The starting design is a nanobody of 113 residues, set against a DUF4332 domain-containing protein from Bacteroidota. Residues are numbered sequentially along each chain, not by an antibody scheme.

Target: MTGKTTIQEVLLFPQMKPENVQKKDSAERYTEIGVPTEWVEPLQKLGYDMVDKLKGLNPNKLHQDLCGYNKKNKLGLANPTKEMVEQWCLDPWD

Starting design: DVQLQASGGGSVQAGGSLRLSCVASQNILKFLNTGWYRQVPGSQRERVALIGIALTRYAGSVEGRFTISRDNAKNSIYLQMNNLKPEDSAVYYCRARRLNSYWGQGTQVTVSS

Predicted structure:
Amino acid sequence: MTGKTTIQEVLLFPQMKPENVQKKDSAERYTEIGVPTEWVEPLQKLGYDMVDKLKGLNPNKLHQDLCGYNKKNKLGLANPTKEMVEQWCLDPWD
Amino acid sequence: DVQLQASGGGSVQAGGSLRLSCVASQNILKFLNTGWYRQVPGSQRERVALIGIALTRYAGSVEGRFTISRDNAKNSIYLQMNNLKPEDSAVYYCRARRLNSYWGQGTQVTVSS
């Protein structure tokens, strides 16, 4: 999929949308491209609150930033590999 | 240089199953992803399935019917195709990607009504 929410309103039960002032992608959007669930919130706190913001980044720089964030904040997470981060930064179909 | 050899195609009736195999000449773990694409003559090559380091993706038209898998010891990827439909008929190509893409030669799948 997946991934898309929803619709527009109709009718008896209008669909609720997130506030358009500050949007962030759902966790599913991140796990669909191979981001571990526990890294979704850190990525968003680092400013990557939409999956598309990961595309085209320098993966070595992002990897260093994530490992540093993990250590600085004592999160205790497994660091992603450089290869995993490379995968997040490109369109997997290209 | 990387060589990919696809096999396992054939003719089946609608509703049938086939399993495609693709063997790589190098360790497939060195690629960010590997996958399957297909092409009908006169059309562009279209996406089917891919398997990466921590992700698996399918084209919407095959999701639920096709399963991609990887056997690292055999340096191979597979595409299990169930509930085949005539519109799945095509030449299927495997691909391995890092910065560059490497393609196999393809294997024909023909699904008759």

The binder sits across a target helix bearing Glu83, Glu86 and Gln87, the C-terminal tail from Leu90 to Asp94, and a neighbouring patch at Ile33 and Gly34. Its CDR1 meets the helix and tail, its CDR2 spans all three, and its CDR3 presents arginines to the tail and helix. Binder framework residues Tyr37 and Arg47 lie against the target's Trp93. All structures and binding effects here are model predictions, and experiments might show otherwise.

## Step 1: L32R

The binder's Leu32, in CDR1, rests against target Glu83 and Glu86. L32R is predicted to destabilize the complex, and the variant cannot be placed reliably. Arginine looks attractive beside two glutamates, but their side chains also have nonpolar stems, which leucine may cover better.

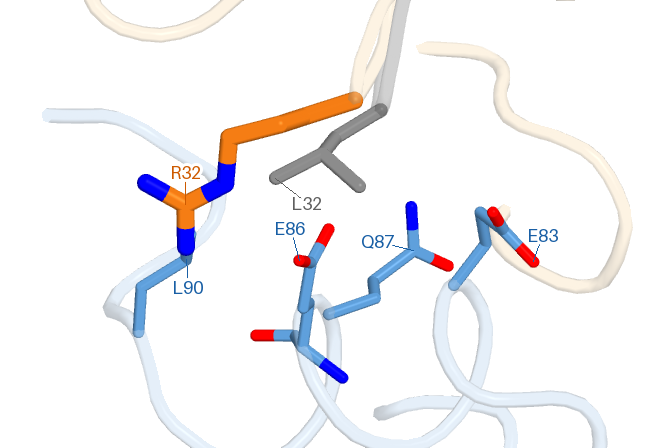
L32R overlaid on the earlier pose near target Glu83 and Glu86, with the old side chain gray, the new one orange and target residues blue. Each close-up shows one of several predicted models, with close polar atoms joined by dashes; the text follows the consensus of the predictions, so the two can differ.

## Step 2: L50Q

Binder Leu50, in CDR2, lies against target Pro92 and Trp93. With L50Q, modelled binding appears diminished, and the pose becomes uncertain. A polar amide is probably a poor partner for these two largely nonpolar rings.

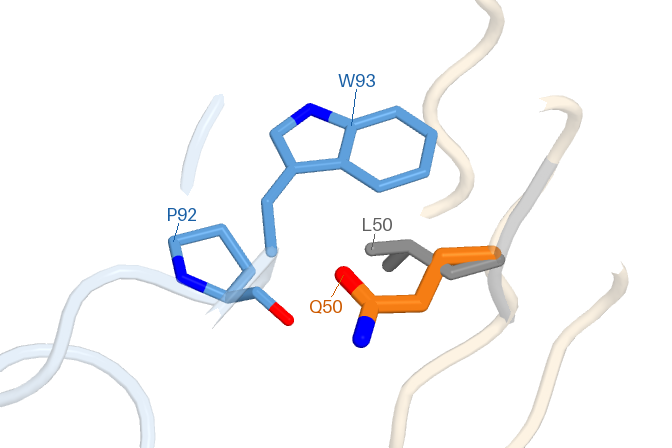
L50Q overlaid on the earlier pose, with target Pro92 and Trp93.

## Step 3: L32F/L50A/R57F

Both binder leucines change, along with CDR2's Arg57, which leans on target Trp93. The variant is predicted to be a worse binder than the best design so far, still the starting one. No dependable pose emerges. Alanine may leave a gap beside the target's tail, but the three effects cannot be separated.

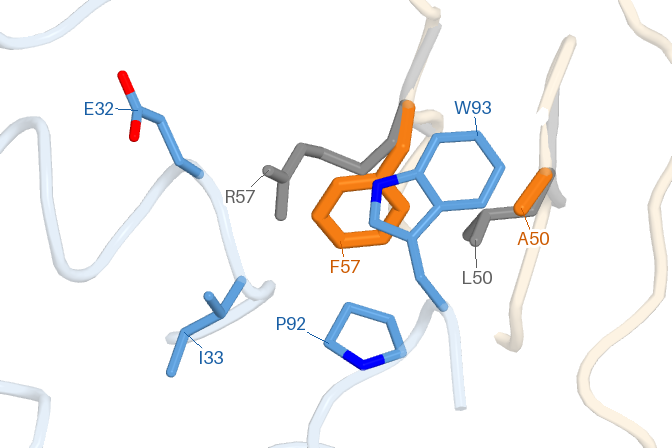
R57F and L50A overlaid on the earlier pose, with target Glu32, Ile33, Pro92 and Trp93.

## Step 4: L32T/L50P

The same binder leucines, one on the target's helix and one on its tail, become threonine and proline. The complex shows impaired binding in the prediction, with no settled arrangement. Both replacements offer less nonpolar surface, and proline could also distort the binder's backbone.

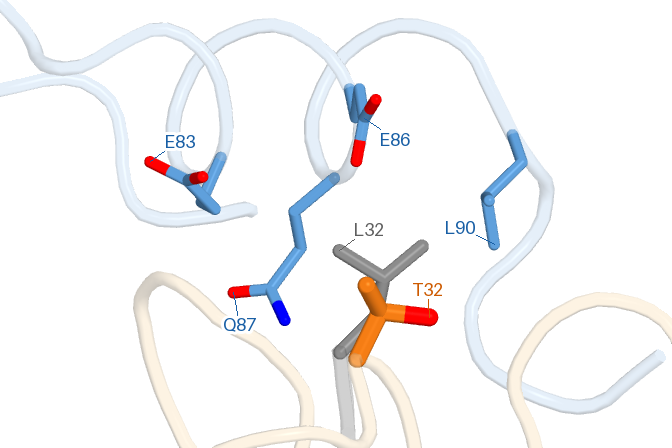
L32T overlaid on the earlier pose, with target Glu83, Glu86, Gln87 and Leu90.

## Step 5: R97Q

Binder Arg97, in CDR3, contacts target Leu90 and Asp94 and hydrogen-bonds to the backbone of Asp91 and Asp94. With R97Q, predicted affinity improves, and this becomes the best design so far.

Gln97 keeps only the bond to target Asp91. However, binder Arg95 gains a bond to the target's Pro92 backbone, and binder Arg98 settles against target Glu86. Backbone bonding needs no positive charge, and removing one of three clustered arginines may let the other two sit better.

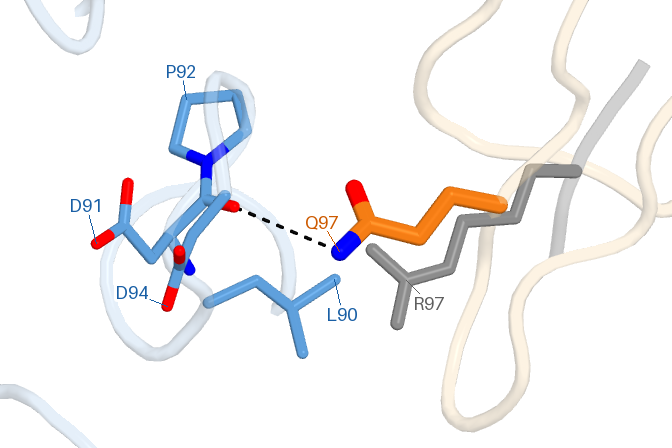
R97Q with target Leu90, Asp91, Pro92 and Asp94.

## Step 6: L32Y/A59L/L99V

Binder Leu32 covers the helix glutamates, while Ala59 and Leu99 only graze target Trp93 and Leu90, respectively. According to the prediction, these changes make the binder much worse at holding the target. Its position is unresolved. Tyrosine may be too bulky at 32, though the other changes could contribute.

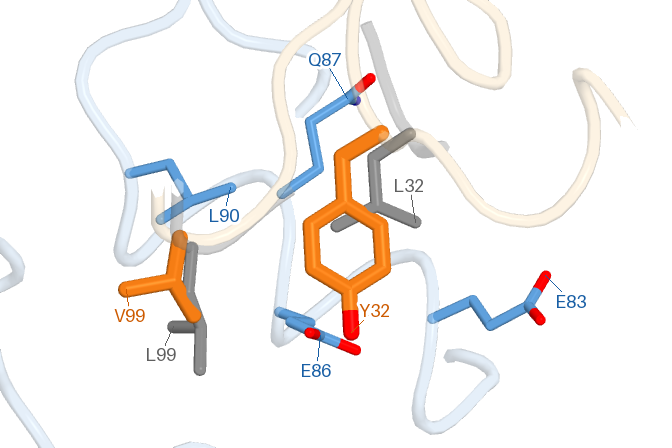
L32Y and L99V overlaid on the earlier pose, with target Glu83, Glu86, Gln87 and Leu90.

## Step 7: G52K/Y58E

In the binder's CDR2, Gly52 brushes target Gln87 and Tyr58 brushes target Trp93. The pair of changes is predicted to destabilize the complex severely, leaving no trustworthy pose. Lysine may not fit where glycine sat, and losing the tyrosine ring could unsettle the binder itself.

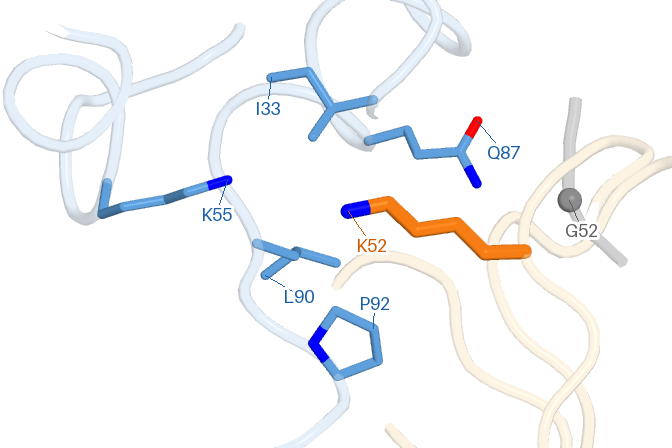
G52K with target Ile33, Gln87, Leu90 and Pro92.

## Step 8: I53N/R57I

Binder Ile53 lies on target Glu83, Met84 and Gln87, bonding to the last through its own backbone. Binder Arg57 now touches target Glu32 and Trp93 and bonds to the Glu32 backbone. With both changed, computed binding appears greatly diminished, and placement is unreliable. Asparagine gives up nonpolar cover, while isoleucine cannot make arginine's side-chain bond, so either could be responsible.

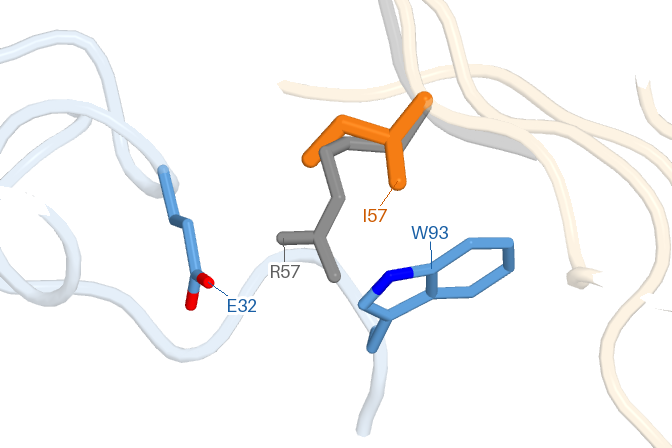
R57I overlaid on the earlier pose, with target Glu32 and Trp93.

## Step 9: R95I

Binder Arg95, in CDR3, hydrogen-bonds to the backbone of target Pro92. The R95I variant is predicted to bind far worse than the best design so far, and it finds no clear pose. Isoleucine probably lacks both the reach and the hydrogen-bond donors needed to hold the tail's carbonyl oxygens.

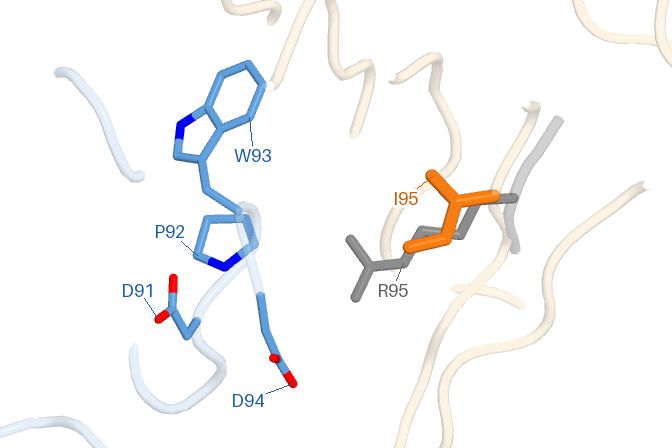
R95I with target Asp91, Pro92, Trp93 and Asp94.

## Step 10: G52H

Binder Gly52, in faint contact with target Gln87, now changes alone. Following G52H, the modelled complex shows badly impaired binding and an uncertain pose. As with lysine earlier, there may be no room for a large side chain, or the loop may need glycine's flexibility.

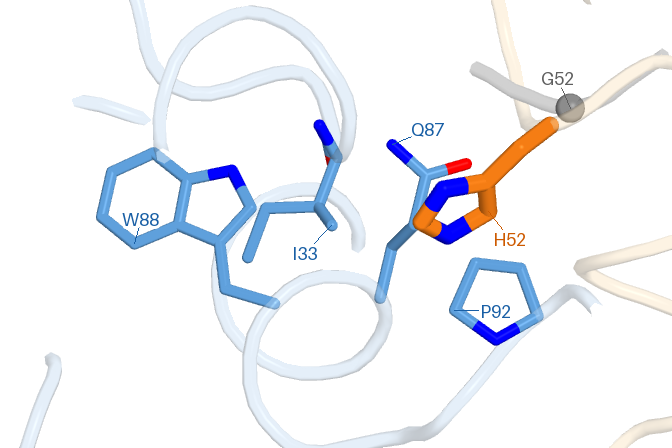
G52H overlaid on the earlier pose, with target Ile33, Gln87, Trp88 and Pro92.

## Step 11: I53Y/R98K

Binder Ile53 sits on the helix around target Met84, and binder Arg98 forms a salt bridge with target Glu86. Predicted affinity falls sharply with I53Y/R98K, and no firm pose is found. Tyrosine could crowd the helix, while lysine keeps the charge but loses arginine's broad bonding group. Neither is tested alone.

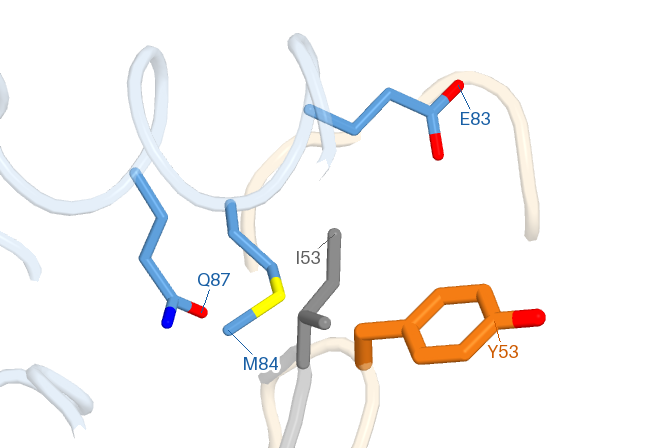
I53Y overlaid on the earlier pose, with target Glu83, Met84 and Gln87.

## Step 12: L32R/R95N/Q97L

Binder Leu32 contacts the helix glutamates, while Arg95 and Gln97 bond to the backbone of target Pro92 and Asp91, respectively. The prediction has this variant holding the target much less well, in no definite orientation. L32R was already unfavourable alone, and the other changes probably weaken the hydrogen bonding to the tail.

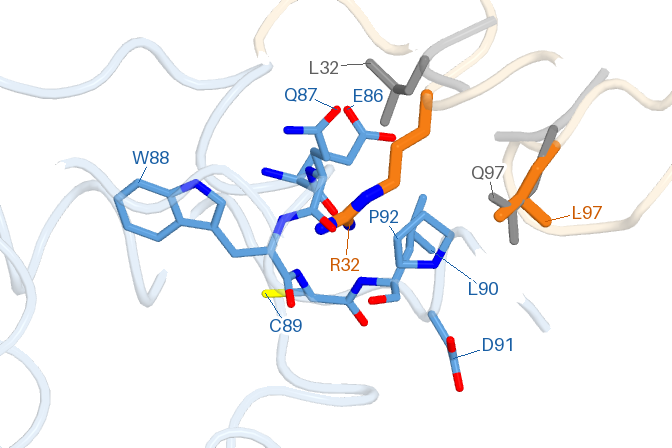
L32R and Q97L overlaid on the earlier pose, with target Glu86, Gln87, Leu90, Asp91 and Pro92.

## Step 13: N33T/A54N

Binder Asn33, in CDR1, rests on target Pro92, and Ala54, in CDR2, just reaches target Gly34. N33T/A54N is predicted to stabilize the complex greatly, and both changes are kept.

Thr33 touches target Gln87 as well as Pro92, and Asn54 makes fuller contact with target Gly34. Meanwhile, binder Leu55 loses target Gln87, and binder Arg57 loses target Glu32. Threonine's methyl group may suit the proline ring, and asparagine reaches further than alanine, but the credit belongs to the pair.

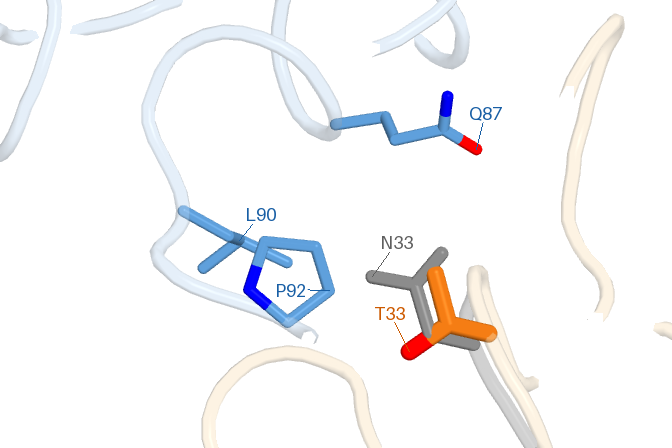
N33T with target Gln87, Leu90 and Pro92.

## Step 14: L29S/L99G

Binder Leu29, in CDR1, has no lasting target contact, and Leu99, in CDR3, now skims target Glu86. With L29S/L99G, predicted binding appears enhanced, so both changes carry forward.

Ser29 stays clear of the target, and Gly99 only grazes target Leu90. Elsewhere, binder Tyr37 lies against target Trp93, Leu55 against target Pro92, and Arg57 regains its bond to target Glu32, while Arg95 loses its bond to target Pro92. The changed residues' own contacts do not explain the gain, which may come from the loops resettling.

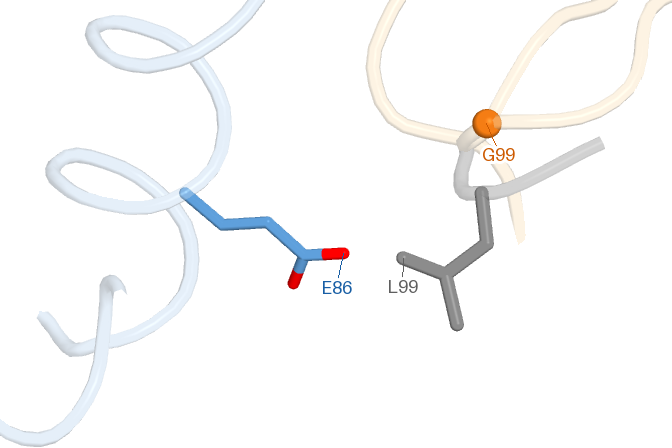
L99G with target Glu86.

## Step 15: L50W/G99A

Binder Leu50 still lies on target Pro92 and Trp93, with Gly99 at the fringe near target Leu90. The L50W/G99A variant is computed to be a worse binder than the best design so far.

Trp50 leaves those rings and only brushes target Glu32 and Ile33, and Ala99 has no steady contact. Binder Tyr37 and Arg95 shift their backbone bonds from target Trp93 to Pro92. Binder Leu55 loses target Pro92, while Leu32 gains target Leu90. Tryptophan seems too large for this space, although G99A may contribute.

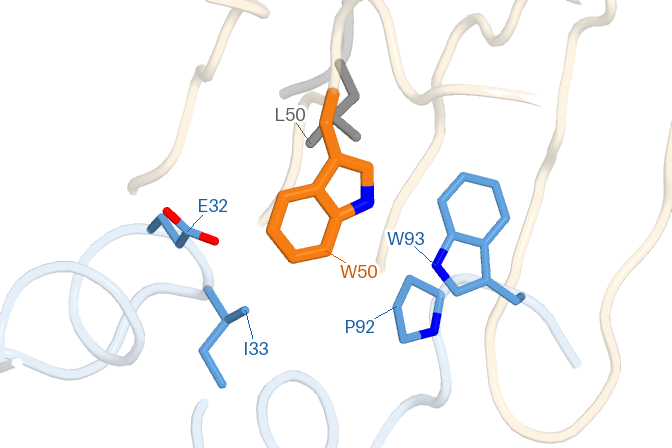
L50W with target Glu32, Ile33, Pro92 and Trp93.

## Step 16: L32Y/R95G

Binder Leu32 remains on the helix glutamates, and Arg95 now bonds to the backbone of target Trp93 and Asp94. Following these changes, the predicted complex shows greatly impaired binding.

The binder adopts a different pose, with Tyr32 against target Leu57, Asn58 and Pro59, and Gly95 making no lasting contact. Altering the helix contact and the tail contact together probably leaves too little to hold the original site.

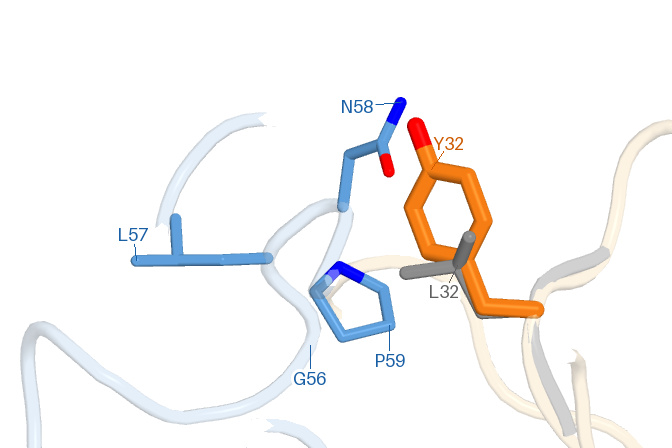
L32Y with target Gly56, Leu57, Asn58 and Pro59, the old binder overlaid on the new pose.

## Step 17: L32I

Binder Leu32, against target Glu83 and Glu86, becomes its isomer. Predicted affinity is diminished relative to the best design so far.

Ile32 keeps both contacts and adds target Gln87 and Leu90, so the contacts do not explain the loss. Branching closer to the backbone may fit the loop less comfortably.

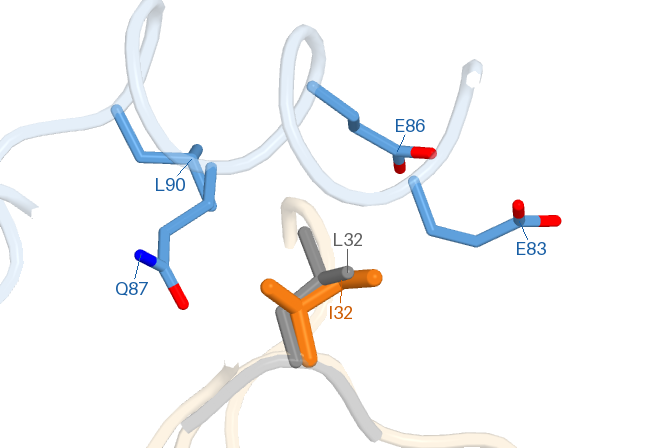
L32I with target Glu83, Glu86, Gln87 and Leu90.

## Step 18: L50I/I53L/S101H

Binder Leu50 lies on target Pro92 and Trp93, Ile53 on target Glu83 and Met84, and CDR3's Ser101 just reaches target Asp94. According to the prediction, the three changes make the binder better at holding the target, and all are kept.

Ile50 and Leu53 preserve their predecessors' contacts, including the bond from the binder's backbone to target Gln87, while His101 has no stable contact. Binder Leu32 gains target Gln87, and Thr33 and Gln97 gain bonds to the backbone of target Pro92 and Asp91, respectively. Binder Arg95 loses its bond to target Trp93. Reshaping nonpolar side chains at constant size may refine the fit, but no single change can claim the gain.

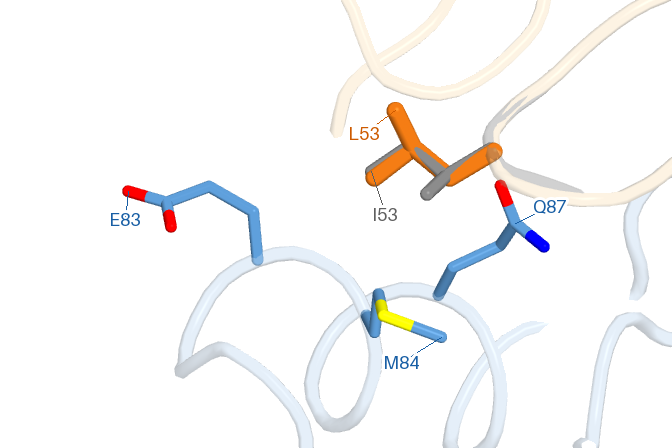
I53L with target Glu83, Met84 and Gln87.

## Step 19: R95L

Binder Arg95 now bonds only to the backbone of target Asp94. R95L is predicted to destabilize the complex, and it is not kept.

Leu95 makes no persistent contact, and binder Thr33 loses its hold on target Gln87 and Pro92. Arginine thus seems to position the tail for other binder residues, which would fit the losses in every variant that replaces it.

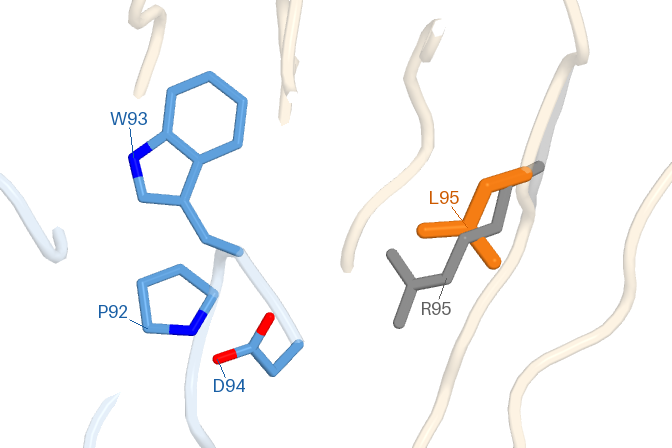
R95L with target Pro92, Trp93 and Asp94.

## The final design and what the target wants

The best design overall comes from step 18 and carries L29S/N33T/L50I/I53L/A54N/R97Q/L99G/S101H. It is predicted to bind far better than the starting design, with a confidently modelled interface.

Final design: DVQLQASGGGSVQAGGSLRLSCVASQNISKFLTTGWYRQVPGSQRERVAIIGLNLTRYAGSVEGRFTISRDNAKNSIYLQMNNLKPEDSAVYYCRAQRGNHYWGQGTQVTVSS

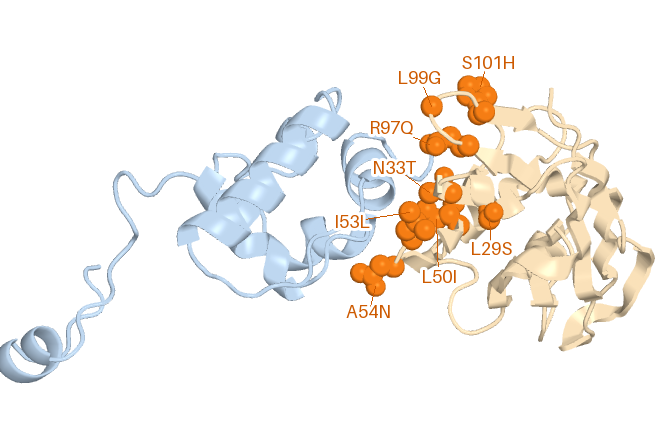
The whole final complex, with the target pale blue, the binder pale orange and side chains that differ from the start as orange spheres.

Although the site is acidic, the predictions favour medium-sized aliphatic side chains at three binder positions. These are leucine at 32 over target Glu83 and Glu86, isoleucine or leucine at 50 against target Pro92 and Trp93, and leucine or isoleucine at 53 beside target Met84. Binder Tyr37, Arg47 and Leu55 add cover around the tail and target Ile33, but they are never varied.

For the target's exposed backbone, the predictions favour hydrogen-bonding partners: binder Arg95 and Gln97 along the tail and, supported only as a pair, Thr33 at target Pro92 and Asn54 at target Gly34. Binder Arg57 and Arg98 form salt bridges with target Glu32 and Glu86, respectively, though neither is tested alone.

The predictions argue against replacing binder Arg95, putting a large side chain in place of Gly52, or bringing polar or aromatic residues to 32, 50 and 53, with much of that last evidence coming from combined changes. They also give no support to adding positive charge simply because an acid is nearby: shape and backbone hydrogen bonds appear to matter more.